Side-chain replacements in a nanobody designed against a bacterial nucleoside phosphorylase

A tryptophan on a helix of the target, a probable 6-oxopurine nucleoside phosphorylase from bacteria, marks the site considered here. The binder, a nanobody (VHH), gathers its three complementarity-determining regions (CDRs) around this ring. All structures and binding effects described are predicted by computation, and none has been measured.

Target sequence: MLGLITGSGFYDLPGVTDRRTPVLDTPYGPVELTLGTWNNCPVAFLPRHGSGHSVPPQRINYRANLWALHDVGARAVLATAVSGGINPSYANGTLVLIDQFVDQTSGRADTFFDDEVRHTDMTEPYDPDLRGILRHVADEEGLAVVDGGTYVCANGPRFETPAEIRMYAGFGGDLVGMTGYPEVALARELALPYASVGVVSNPAAGLGDVELTLDEIWQVLAIAADPVARLLGGAATVLGARWVQG

Starting nanobody: EVQLLESGGGEVQPGGSLRLSCAASGFTLSDNLNSWYRQAPGKQREWVSTIFLSGNTNYAESVKGRFTISRDNAKNTLYLQMSSLRAEDTAVYYCATLDPEIWLYLNDLAFYWGQGTLVTVKP

Predicted starting complex, target first:
Amino acid sequence: MLGLITGSGFYDLPGVTDRRTPVLDTPYGPVELTLGTWNNCPVAFLPRHGSGHSVPPQRINYRANLWALHDVGARAVLATAVSGGINPSYANGTLVLIDQFVDQTSGRADTFFDDEVRHTDMTEPYDPDLRGILRHVADEEGLAVVDGGTYVCANGPRFETPAEIRMYAGFGGDLVGMTGYPEVALARELALPYASVGVVSNPAAGLGDVELTLDEIWQVLAIAADPVARLLGGAATVLGARWVQG
Amino acid sequence: EVQLLESGGGEVQPGGSLRLSCAASGFTLSDNLNSWYRQAPGKQREWVSTIFLSGNTNYAESVKGRFTISRDNAKNTLYLQMSSLRAEDTAVYYCATLDPEIWLYLNDLAFYWGQGTLVTVKP
């Protein structure tokens, strides 16, 4: 089974069949999933912000989410991360196969290991095999992707200041969002392969020569939605075929 | 329960016209960005046109001057008026919507698709 942590709407794609929406109880709270079949791959869609799309980034129950995906038998997780671009080479609409993170959040419950000492290895927090699959799918679909990038996770809900963005650039941040941490770290604690596609919607605060309108940002997202769906669906095809063979 | 249902596809002669409809339920179209996409046989899906909350519109270069996107708020329905149709316009046409409040409030992407309607322009 492939876990998918995205914004809403991906489970309504024309290729997703046999849909059902169970609520799972976890030690960290209930989670609603959309289960189905996509490209002959069993999938579990998890709307990060809840079924009502109302949970802000700093209030998401990340532990419940990753526990639920693990409990339903997910063997890998793919996520999306809508982001501001920090790296000046990241045009609006750039898709990034994220390979590192920097946590700039505060107060998020970010470990399953409260009662025992475990030092989980974070050298390669985004799974190299999953990133390789996404790169392969991008090549076959004729999609441009940036292979590798450092994702800075800000706490939110406010946007970052230009001074904060200069600091993030100063320590090697390529893009900034609000939802990628602790998701990646919790997946690693569960030994659950995880990869994330960064979607650059706009320049980060104080960057860019011309301020984008909301319409222009939304046009970028509207254009990016199909390429993102093709990356995730193509990965489902590859993983589904691999997992049928064993 | 967001739903988008396309209709109005069919066969048409070159140079002809069709109007596609996309009926929305479970949300208000005018509170969202609304787009048309198409997928020709053996090709990748491509963006066609968008109408924004403001009512401003944008078009792919291949359809500018021939296609018009519009919205009837009273009917909660998105339209694509296609004219001067060509063989290369043969495709399945999809409507889609993006909820801007999900981006503004939650910093995430919420994107919904219809099931598609086939347009065939005869050779």

Residues are numbered sequentially along each chain, without an antibody scheme. The tryptophan is target W218, and its helix also meets the nanobody framework, while CDR3 extends to the target loops around S8 and H49. Each step makes replacements in the working design, the best nanobody so far, and is judged against it.

The first step is L33→V/Y105→R. L33 in CDR1 rests against target W218, and Y105 in CDR3 only grazes target P57. The variant is a far better predicted binder and becomes the working design. V33 stays against W218, R105 brushes target H53 and S54, and binder L109 gains contact with target A225. These modest shifts neither explain so large a gain nor show which replacement supplies it.

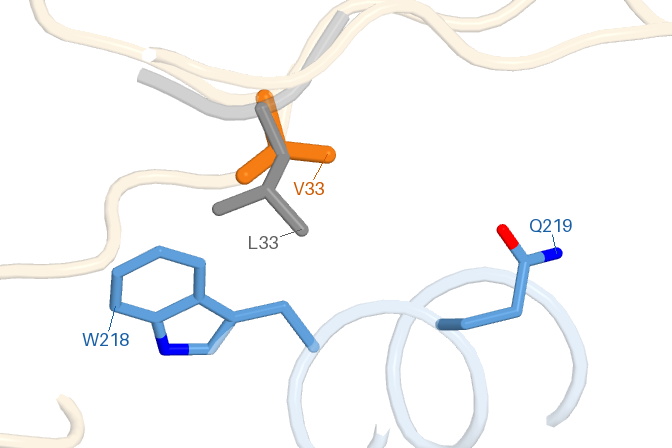
L33→V beside target W218 and Q219, with the old side chain gray, the new one orange and target residues blue. Only one of the repeated predictions is pictured each time, with dashes for its possible hydrogen bonds; only those that persist from model to model count as bonds in the text.

W103→V/L106→D alters CDR3, where W103 lies against target I217 and L221, and L106 against target H49, H53 and P56. The predicted effect is negative, and the pair is dropped. Of those partners, V103 keeps only L221 and D106 only H49, with which it makes a backbone hydrogen bond. Binder D108 loses its own hydrogen bond to H49. Reduced nonpolar contact may contribute, though neither replacement is isolated.

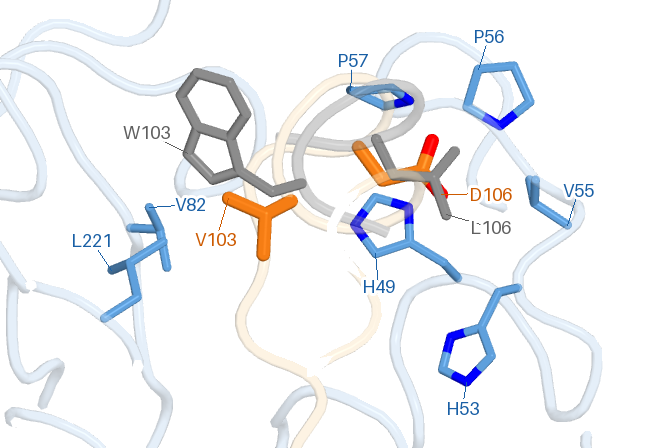
W103→V/L106→D with target H49, H53, P56 and L221.

In N107→Y/D108→K, the original asparagine touches target M178, and the aspartate forms a salt bridge with target R48 and a hydrogen bond with H49. This variant is expected to be a far weaker binder and is discarded. It cannot be placed reliably on the target, so its contacts are unknown. Lysine could repel R48, and tyrosine might crowd its surroundings.

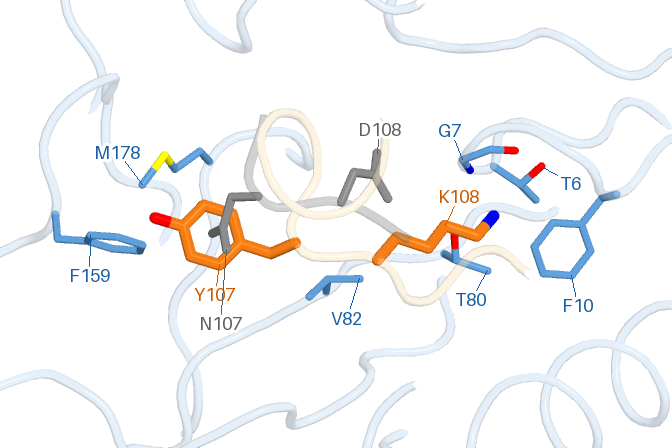
N107→Y/D108→K laid onto the earlier design's pose, near target F10, T80, V82, F159 and M178.

W103→L/F111→I replaces the tryptophan beside target I217 and L221, along with a phenylalanine that contacts target A222 and A225 and shares a backbone hydrogen bond with S8. The result is a poorer predicted binder, which is not kept. The backbone bond survives, but L103 loses I217 and I111 loses A222. One or both smaller side chains may cover the helix less well.

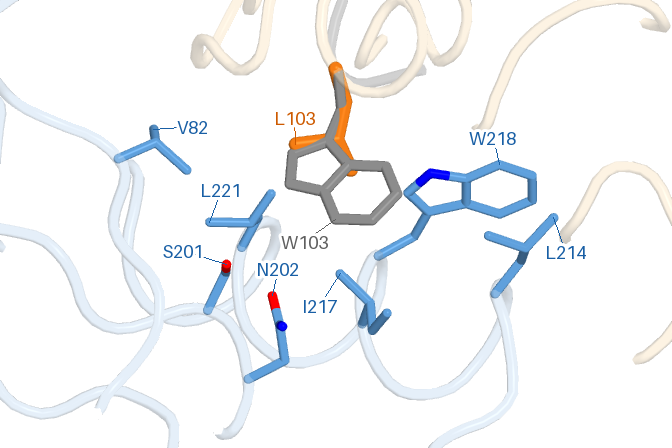
W103→L among target V82, I217, W218 and L221.

L106→F changes only the leucine that meets target H49, H53 and P56. Predicted binding is essentially unchanged, so leucine stays. The ring additionally reaches target S54, V55 and P57, while binder L109 loses target A225. Broader coverage of this loop apparently brings no net benefit.

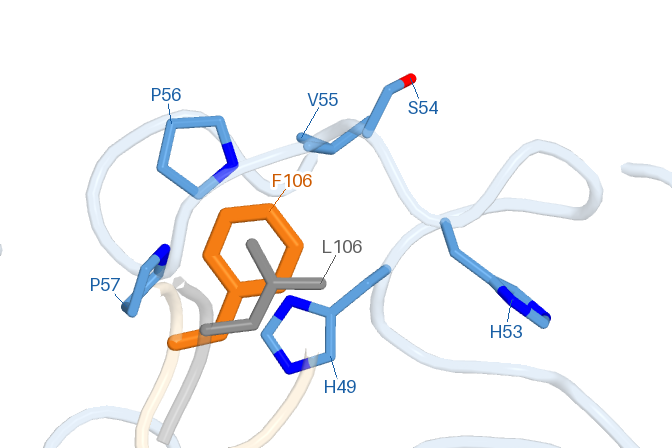
L106→F along target H49 and H53 to P57.

P100→A acts on a CDR3 proline lying against target W218. It is predicted to strengthen binding and is carried forward. Alanine keeps that contact, binder N56 gains a hydrogen bond to target D215, and binder L104 meets target L214, although binder F111 loses its backbone bond to target S8. Removing proline frees the backbone and restores an amide hydrogen, which may let the loop settle more favorably.

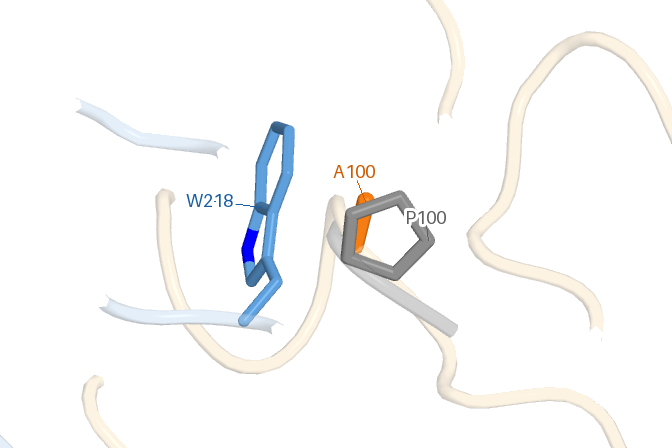
P100→A next to target W218.

Nearby, L98→Y replaces a leucine that now touches target W218 and L221. The predicted effect is strongly negative, and leucine is retained. Tyrosine loses both partners and meets target A222 instead. Its long, rigid, polar-tipped side chain probably cannot fit where leucine sits.

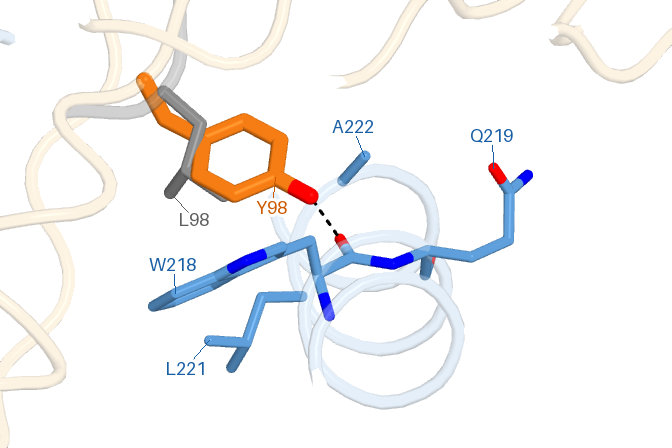
L98→Y with target W218, Q219, L221 and A222.

The next step, I102→L/W103→Y, involves an isoleucine against target H53 and the tryptophan against target I217 and L221. The predicted effect is neutral, leaving the working design as it is. L102 keeps H53, while Y103 keeps its helix contacts, adds target V82 and W218, and hydrogen-bonds to target S201 and N202. Tyrosine seems an adequate substitute in this pairing, but its added bonds yield no evident advantage.

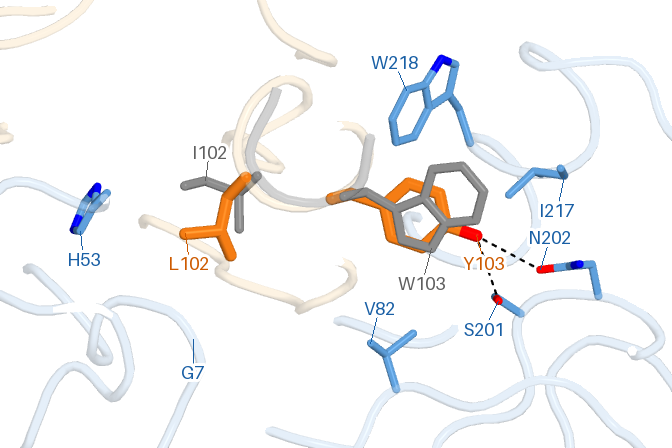
I102→L/W103→Y with target H53, V82, S201, N202, I217 and W218.

W103→S/L106→D again removes the tryptophan from target I217 and L221 and the leucine from target H49, H53 and P56. The variant is expected to bind about as well as the working design and is not adopted. Both new side chains make only glancing contact. Hydrogen bonds appear from binder D108 to target G7 and T80 and from the binder A100 backbone to target W218, and these may compensate. Lost bulk alone is therefore an insufficient explanation for the earlier results at binder positions 103 and 106.

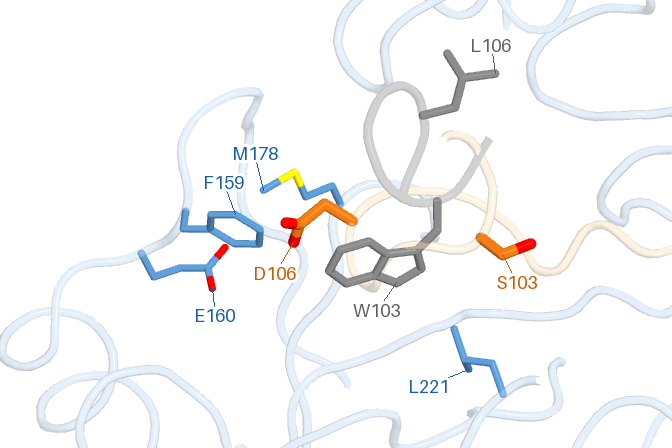
W103→S/L106→D near target F159, E160, M178 and L221, with the old binder laid onto the new pose.

In CDR2, L53→P replaces another neighbor of target W218. This gives a better predicted binder, and proline joins the working design. P53 still touches W218, binder W103 gains target L214, and binder R105 loses a hydrogen bond to the backbone of target H53. The contacts offer little explanation, though proline may steady CDR2 in a suitable shape.

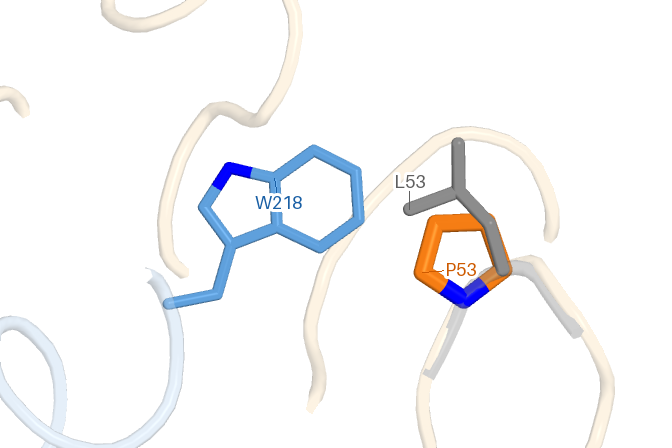
L53→P next to target W218.

At W103→A/N107→G, the tryptophan contacts target F159, L214, I217 and L221, and the asparagine also touches F159. Together the replacements are predicted to weaken binding, and neither is kept. A103 merely skims target V82 and L221, while G107 forms a backbone hydrogen bond with V82. Since serine was tolerated at 103 in another pairing, the cost may come from glycine's flexibility or from trimming both side chains at once.

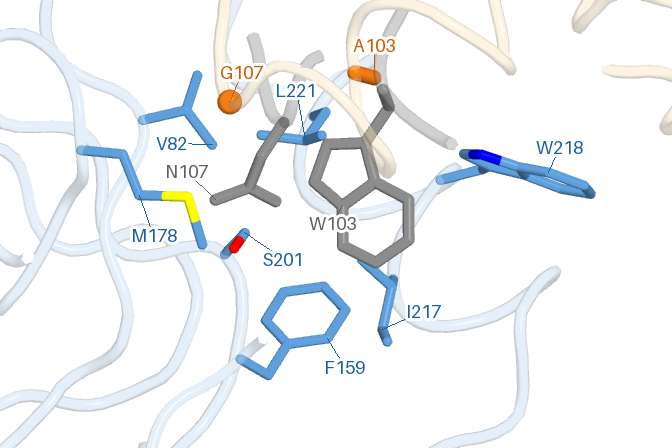
W103→A/N107→G among target V82, F159, M178, I217 and L221.

F52→Y/Y112→H changes a CDR2 ring lying across target D215, W218 and Q219 and a CDR3 ring beside target G9. The variant is expected to be a weaker binder and is set aside. Y52 keeps its contacts and adds a hydrogen bond to Q219, while H112 leaves G9 to hydrogen-bond with target D12. The new bonds may not repay the cost of stripping water from polar groups, but either replacement could be responsible.

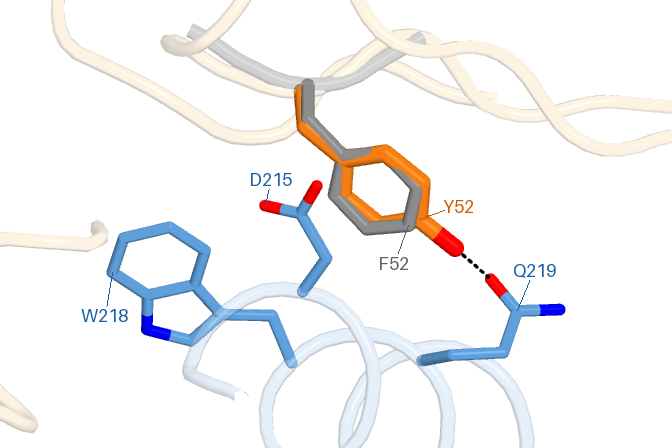
F52→Y against target D215, W218 and Q219.

I102→V/L109→W concerns the isoleucine at target H53 and a leucine touching target F10 and L221. The predicted effect is positive, and both replacements are carried forward. V102 keeps H53. W109 retains leucine's partners, extends to target T80, V82, V199, A224, A225 and V228, and hydrogen-bonds to T80 and, through its backbone, to target S8. Filling this largely nonpolar pocket is a plausible cause, although valine's share cannot be separated.

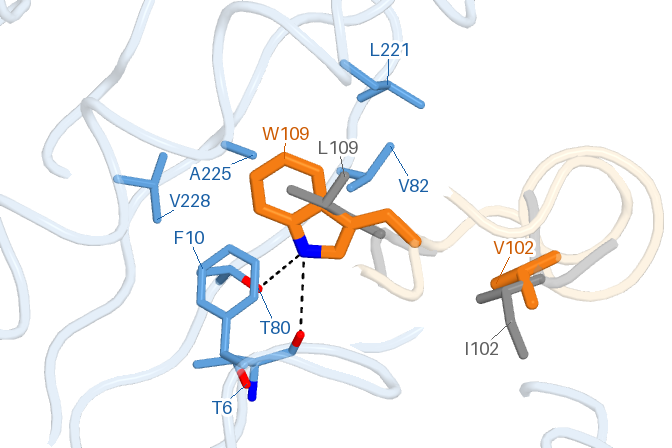
I102→V/L109→W with target F10, T80, V82, L221, A225 and V228.

F111→Q replaces a ring now resting on target F10, A222 and A225. A poorer predicted binder results, so phenylalanine remains. Glutamine regains the backbone bond to target S8 but keeps only A225 of the ring's partners. Isoleucine here also lost A222, suggesting that an aromatic ring spans this nonpolar surface better.

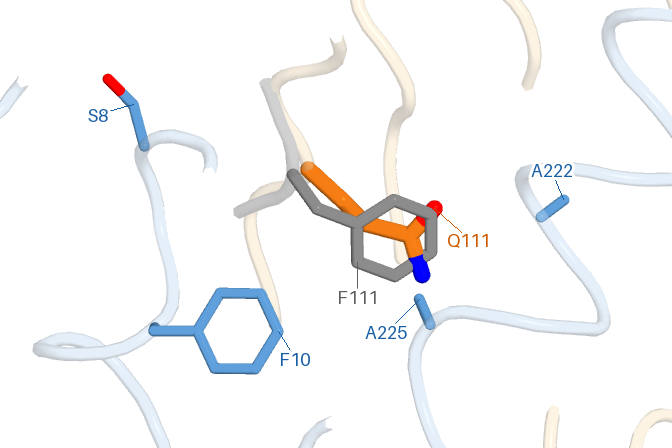
F111→Q with target S8, F10, A222 and A225.

D108→L exchanges the aspartate that pairs with target R48 and hydrogen-bonds to target H49. It is predicted to weaken binding greatly and is rejected. Leucine touches target H49 and H53 but can make neither polar interaction. Loss of the charge partner for R48 is the likely reason, consistent with the earlier variant carrying lysine here.

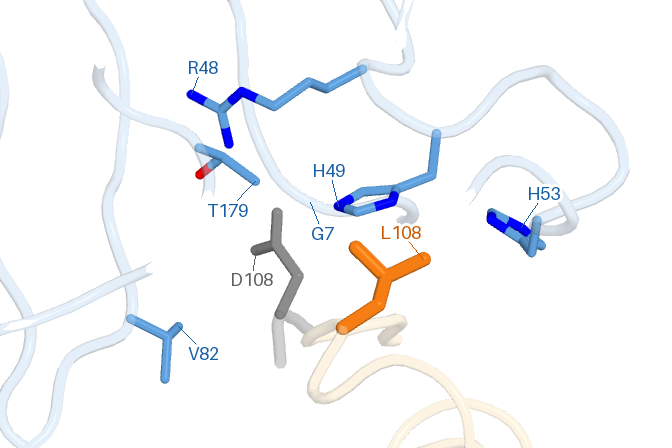
D108→L beside target R48, H49 and H53.

The best design overall carries L33→V/L53→P/P100→A/I102→V/Y105→R/L109→W. It is a far better predicted binder than the start, and its interface is modelled with confidence.

Final nanobody: EVQLLESGGGEVQPGGSLRLSCAASGFTLSDNVNSWYRQAPGKQREWVSTIFPSGNTNYAESVKGRFTISRDNAKNTLYLQMSSLRAEDTAVYYCATLDAEVWLRLNDWAFYWGQGTLVTVKP

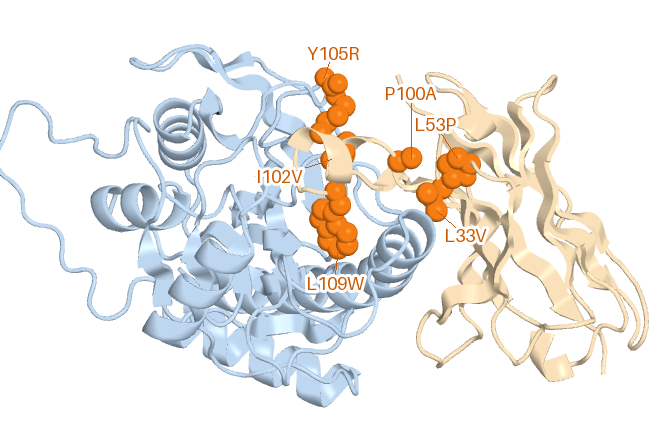
The whole final complex, with the target pale blue, the binder pale orange and side chains that differ from the start as orange spheres.

The predictions favor a binder that surrounds target W218 with nonpolar side chains: compact V33, P53 and A100, together with F52 and L98. In CDR3 they favor aspartate at 108 facing target R48 and H49, phenylalanine at 111 over target F10, A222 and A225, and tryptophan at 109 in the pocket by target T80 and V82, the last tested only alongside V102. Binder framework residues Q44, R45, W47 and W113 add contacts with target R230, D226, I223 and L13, respectively, but their importance is untested. Binder positions 103 and 106 are more permissive, although most variants with a nonaromatic residue at 103 fare worse. The predictions argue most strongly against losing the acid at 108 or placing tyrosine at 98, and also against giving up the ring at 111. Extra contacts or hydrogen bonds do not by themselves make a better predicted binder.